The target is the ribonuclease P protein component from Gammaproteobacteria.

Target sequence: MRPFAFPKTRRLLNAQQVQGVFDNVDCKQGGKYFTLLSRSSENAESRLGIIVAKRHVKTAVKRNAIKRRIRDTFRHAVGGDNSRQISFDVIVLAKASCAGLQKQDISAELNRQWLKLLKKREARSKP

Starting nanobody, numbered sequentially along the chain: QVQLVESGGGLVQPGRSLRLSCAASGYTDDIFYEAWYRQAPGKQRELVASIFSDDLIYYADSVKGRFTISRDNGKNTVYLQMNSLKPEDTAVYYCNVGFGDYWGQGTQVTVSS

Here is the predicted structure of the unmutated complex.
Amino acid sequence: MRPFAFPKTRRLLNAQQVQGVFDNVDCKQGGKYFTLLSRSSENAESRLGIIVAKRHVKTAVKRNAIKRRIRDTFRHAVGGDNSRQISFDVIVLAKASCAGLQKQDISAELNRQWLKLLKKREARSKP
Amino acid sequence: QVQLVESGGGLVQPGRSLRLSCAASGYTDDIFYEAWYRQAPGKQRELVASIFSDDLIYYADSVKGRFTISRDNGKNTVYLQMNSLKPEDTAVYYCNVGFGDYWGQGTQVTVSS
């Protein structure tokens, strides 16, 4: 079984970094279940912040499952073929509506949102 | 409609304390972000403190250690406890909720001898 590490170089680590993204959103994507707030960055790697609140998703087991899917889908979305894309910071906000989704539906919805976000960000960088 | 009502402002002497409240009503969406901003005459509005729905908290350097933001989810109310007030803290204080979409009307805080 391959471990799913989430290294510090790919994380928003503190309140200042999270607030910085929130204040400077330049590309927003969202749907019924998740909202993605992002900004371009000069860092070597894109970075992820995750907000899954107890009042929206009641059990720790479910919150951790959702966080794991967010991290995993993010890793695949920014890896591989996209090594030359401009890095970005992104916060994923899990809406209360996502609490009812099964694991595969969570990943499918997140992958859909990542593709849409990346397409929007790519369009922004074209003259 | 979303309504935000700030209270707790006033005129106080330096070194004293005030507690601001912001009661929110009319929300139909999840709340992810609550914040206090302030604006002094002739200056731009600045962030004072914010709290995210997972309880991550940010403070501006100018108020860190003196101000405390908190939230009562049962009352949909966010608070700002302001201790050791200084004349530089004189401003209109605004509550901000959501992704910055909703603002209160503001409450005046004046710190003067």

All structures and outcomes here are computed predictions, and none comes from an assay.

## Step 1: D54N

Binder D54, in CDR2, rests against target I51. The predicted effect of D54N is better target engagement than in the starting design, so this variant becomes the template for further replacements. N54 keeps the same contact, which suggests that a neutral amide sits more comfortably than a charge beside this hydrophobic residue.

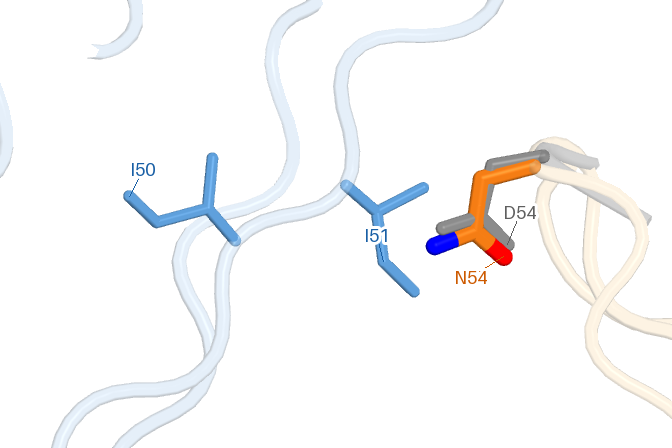
D54N, with the old side chain in gray, the new one in orange, and target I50 and I51 in blue. In every panel, a dashed line is a polar contact in that particular model; the text counts only contacts that most of the models share.

## Step 2: F32N

Binder F32, in CDR1, lies against target H56, L93, A94 and K95. As a result of F32N, much predicted affinity is lost, and the template stays. N32 reaches only L93, and binder N73 loses its hydrogen bond to target R55. A small polar group probably cannot cover the surface the ring does.

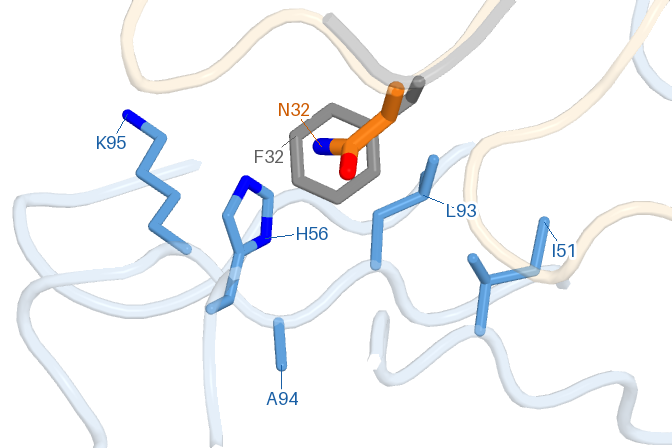
F32N with target I51, H56, L93, A94 and K95.

## Step 3: G100K

Binder G100, in CDR3, has no steady contact with the target. Applied to the template, G100K is predicted to benefit binding, and it is carried forward. K100 has no steady partner either, but binder D30 now meets target K95, and binder F32 meets target I51. The effect may be indirect; the contacts do not settle its cause.

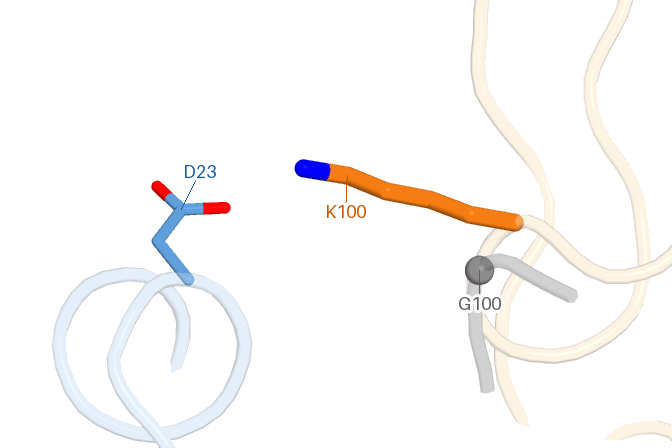
G100K with target D23.

## Step 4: Y33S and I57F

Binder Y33 hydrogen-bonds to target Q19 and leans on Q19 and F22, while binder I57 grazes target A15. For this variant we expect far weaker binding than the template's, and neither replacement is kept. S33 has no lasting contact, F57 still only grazes A15, and binder D30 lets go of target H56 and A96. Losing the tyrosine is the likelier cause, though neither replacement is tested alone.

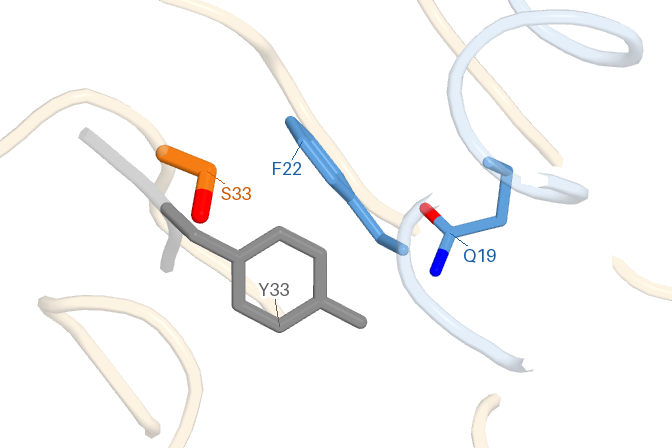
Y33S with target Q19 and F22.

## Step 5: Y33R and F99V

Binder Y33 engages target Q19 and F22, and binder F99, in CDR3, also touches F22. The pair comes out as favorable for predicted binding, and both enter the template. R33 retains the Q19 hydrogen bond and the F22 contact, while V99 meets target F22, V25 and L37. The smaller valine may fit this hydrophobic patch better, but the credit cannot be divided between the two.

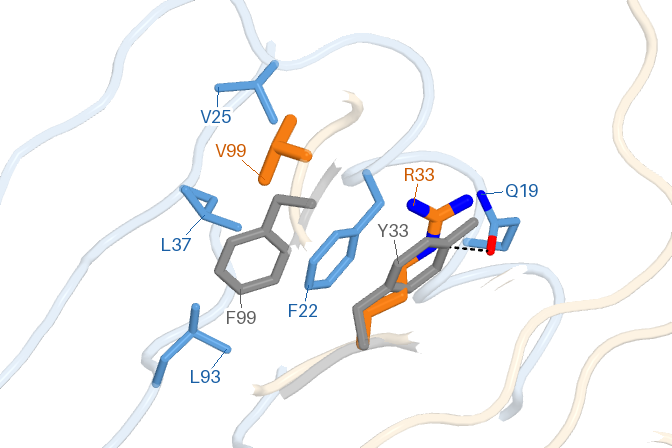
Y33R and F99V with target Q19, F22, V25, L37 and L93.

## Step 6: D30K and I57L

Binder D30, in CDR1, touches target H56 and hydrogen-bonds to the backbone of target A96; binder I57 brushes target A15. Together these replacements strongly disfavor modelled binding and are dropped. K30 holds no steady contact, and L57 remains marginal. Lysine's side chain cannot accept a hydrogen bond as aspartate's does, a plausible cause, although I57L may contribute.

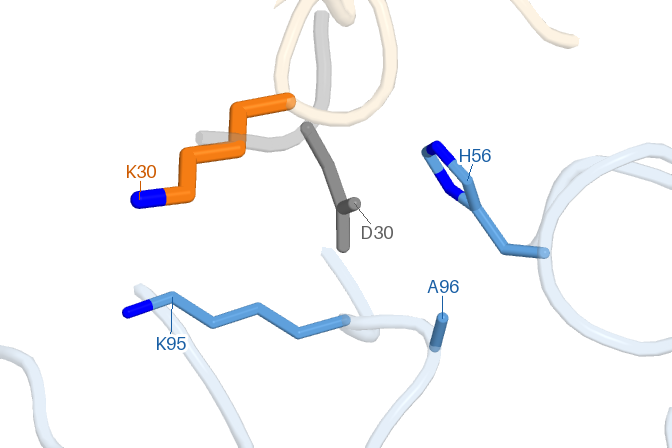
D30K with target H56, K95 and A96.

## Step 7: Y58N

Binder Y58, in CDR2, lies along a target helix at A15, Q16 and Q19. The computed effect of Y58N is reduced engagement, so the template keeps tyrosine. N58 misses Q16, and binder L56 loses target V18. The ring's broad coverage seems to matter more than a new hydrogen bond from binder Y37 to target D23.

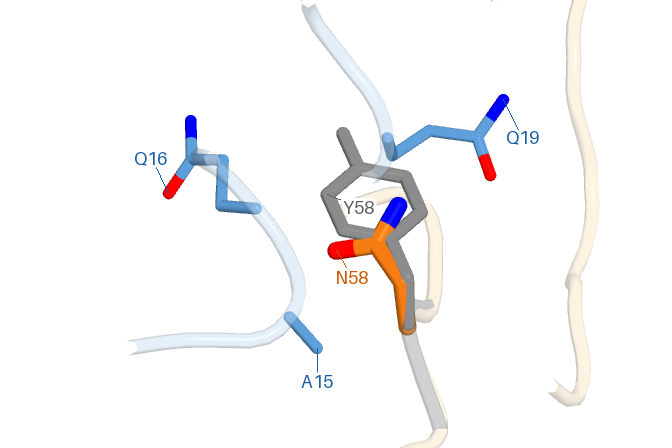
Y58N with target A15, Q16 and Q19.

## Step 8: R33I

Binder R33 hydrogen-bonds to target Q19 and rests on target F22. With R33I, predicted affinity falls, and the template is unchanged. I33 keeps F22 but cannot make the hydrogen bond, which probably explains part of the loss. Binder V99 also parts from target V25.

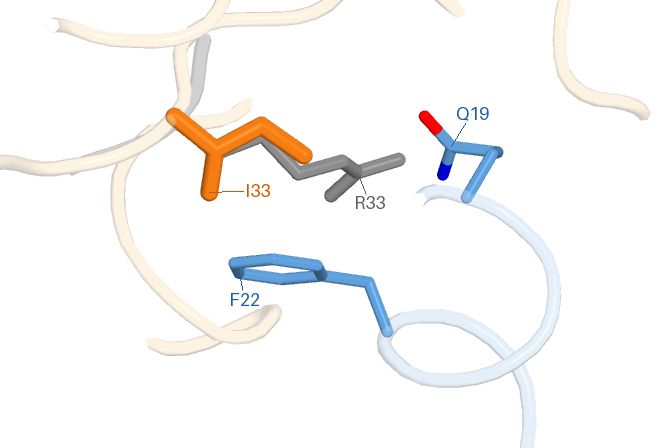
R33I with target Q19 and F22.

## Step 9: R33L

Leucine now replaces binder R33, the partner of target Q19 and F22. R33L is predicted to be detrimental to binding and is not kept. As with isoleucine, the F22 contact survives, the Q19 bond goes, and binder V99 loses target V25. Different branching apparently does not make up for the missing polar tip.

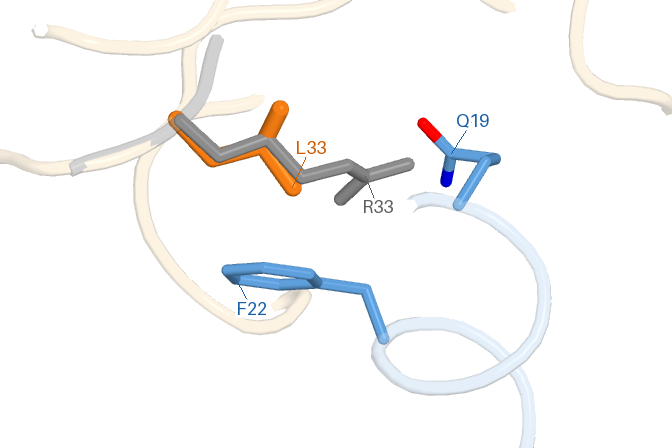
R33L with target Q19 and F22.

## Step 10: F52W

Binder F52, in CDR2, sits among target V18, Q19, F22 and I51. We expect the F52W variant to bind much more weakly than the template, which stays. W52 keeps all but Q19, while binder L56 gains target N14 and binder V99 loses target V25. The larger ring may shift the binder, though these modest changes do not fully explain so large a drop.

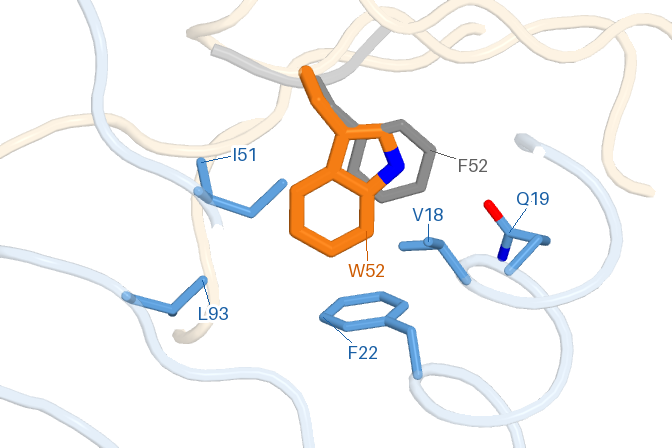
F52W with target V18, Q19, F22, I51 and L93.

## Step 11: F52L

Leucine replaces the same binder ring between target V18, Q19, F22 and I51. The computed effect on binding is unfavorable, and F52 remains. L52 reaches only F22 and I51, so it probably underfills the site. New links to target D23, a hydrogen bond from binder Y37 and a salt bridge from binder K100, do not appear to compensate.

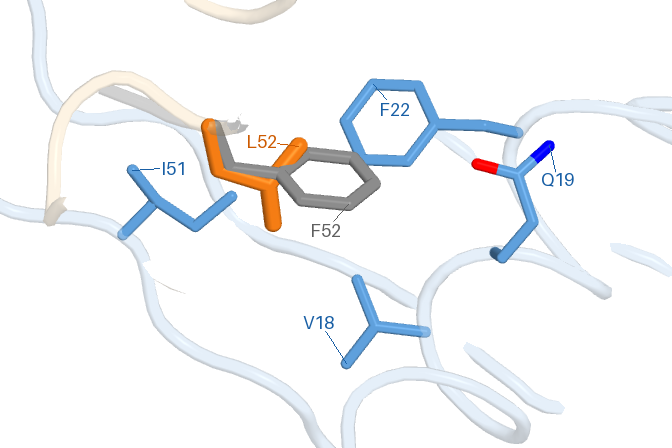
F52L with target V18, Q19, F22 and I51.

## Step 12: F52N

Binder F52, in contact with target V18, Q19, F22 and I51, next becomes asparagine. This replacement heavily disfavors predicted binding and is set aside. N52 retains only I51, although binder R33 gains a salt bridge to target D23 and binder N54 a hydrogen bond to the target I50 backbone. Asparagine is likely both too small and too polar here.

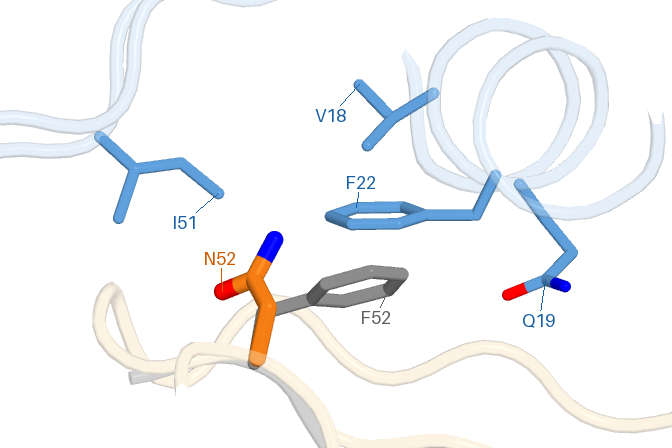
F52N with target V18, Q19, F22 and I51.

## Step 13: R33V

Valine replaces binder R33, which bonds to target Q19 and touches target F22. Predicted engagement is reduced relative to the template, so arginine stays. V33 contacts only F22; binder D30 loses target H56 and A96, and binder V99 loses target V25. This again suggests that position 33 needs both reach and a hydrogen-bonding group.

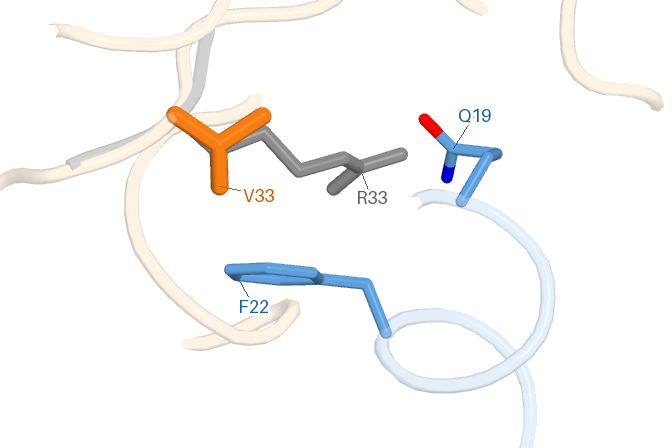
R33V with target Q19 and F22.

## Step 14: F32W

Binder F32 covers target H56, L93, A94 and K95. As a result of F32W, modelled affinity declines, and the template stands. W32 keeps those contacts and adds target F22, but the hydrogen bonds from binder D30 to target A96 and from binder N73 to target R55 disappear. The extra bulk may pull these partners out of alignment.

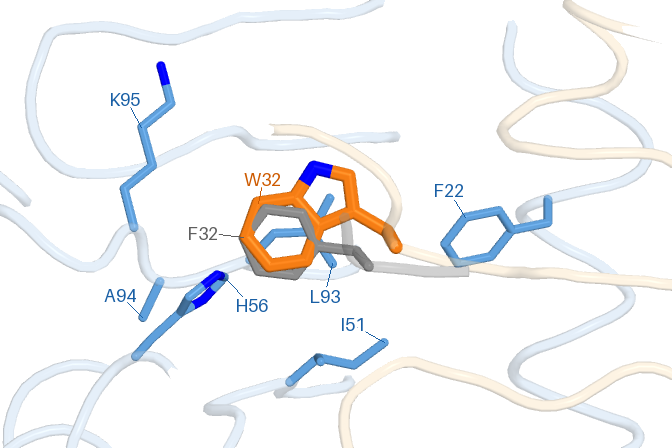
F32W with target F22, I51, H56, L93, A94 and K95.

## Step 15: L56F

Binder L56, in CDR2, touches target A15 and V18. Applied to the template, L56F is predicted to be neutral for binding, and leucine is retained. F56 keeps both contacts and extends to target L13 and N14. This added surface seems to offer little net benefit.

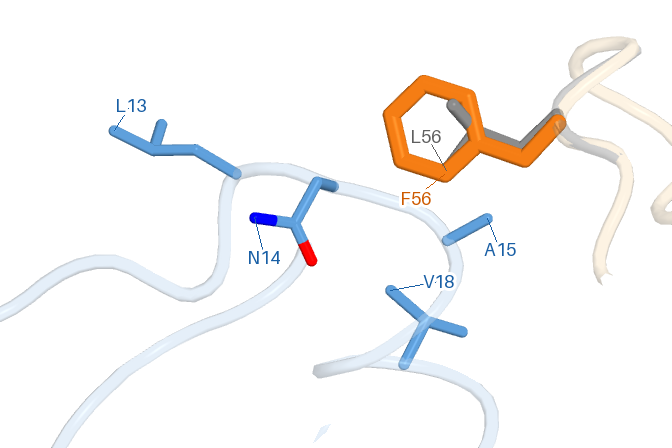
L56F with target L13, N14, A15 and V18.

## Step 16: N54F

Binder N54 sits against target I51. For N54F we expect weaker binding than the template's, and it is not adopted. F54 finds no steady contact, and binder N73 loses its hydrogen bond to target R55. Although I51 is hydrophobic, the ring is probably too large to take asparagine's place beside it.

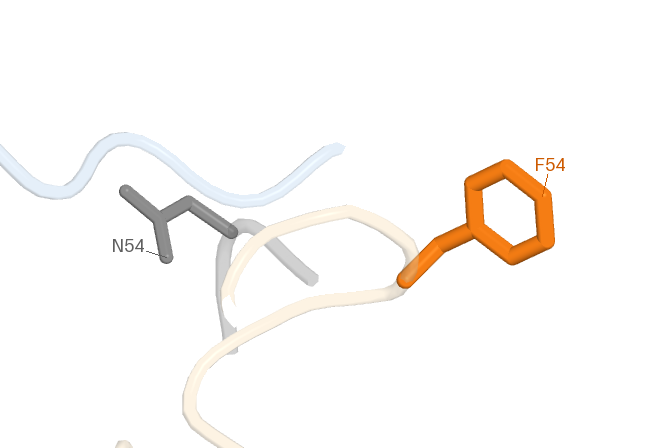
N54F, with the old binder laid onto the new pose and no target residue close enough to draw.

## Step 17: S50A and F52L

Binder S50 hydrogen-bonds to target Q19, and binder F52 contacts target V18, Q19, F22 and I51. The pair is computed to be highly unfavorable for binding, and neither is kept. A50 only skims Q19, and L52 again loses V18 and Q19, while binder R33, Y37 and K100 gain polar links to target D23. F52L alone costs less, which suggests that the serine's hydrogen bond matters, at least alongside L52.

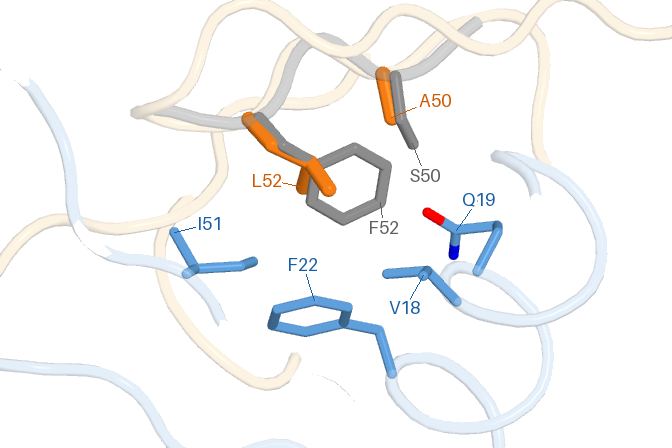
S50A and F52L with target V18, Q19, F22 and I51.

## Final design

The best design is the template from step 5, carrying Y33R, D54N, F99V and G100K. It is predicted to bind far better than the starting nanobody, and its interface is modelled with confidence.

Final sequence: QVQLVESGGGLVQPGRSLRLSCAASGYTDDIFREAWYRQAPGKQRELVASIFSNDLIYYADSVKGRFTISRDNGKNTVYLQMNSLKPEDTAVYYCNVGVKDYWGQGTQVTVSS

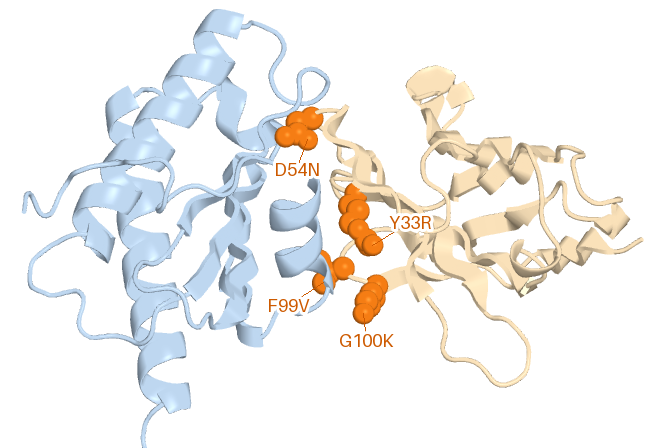
The whole final complex, with the target in pale blue, the binder in pale orange, and side chains that differ from the start as orange spheres.

## What the predictions favor

The predictions favor phenylalanine at binder positions 32 and 52, the first against target H56 and L93 to K95, the second among target V18, Q19, F22 and I51. Both smaller side chains and tryptophan fare worse.

Around target Q19, they favor hydrogen bonds from binder S50 and from a long, polar-tipped residue at 33, with binder Y58 covering the helix. The best combination tried is R33 with V99, whose compact side chain meets target F22, V25 and L37. Elsewhere on the binder, small, neutral N54 suits target I51, K100 helps for unclear reasons, and position 56 accepts leucine or phenylalanine. Binder D30 is probably worth keeping for its bond to the target A96 backbone.

The predictions argue against aliphatic residues at binder position 33, a bulky ring at 54, and giving up aromatic packing at 52 or 58, even when new polar contacts with target D23 appear in exchange.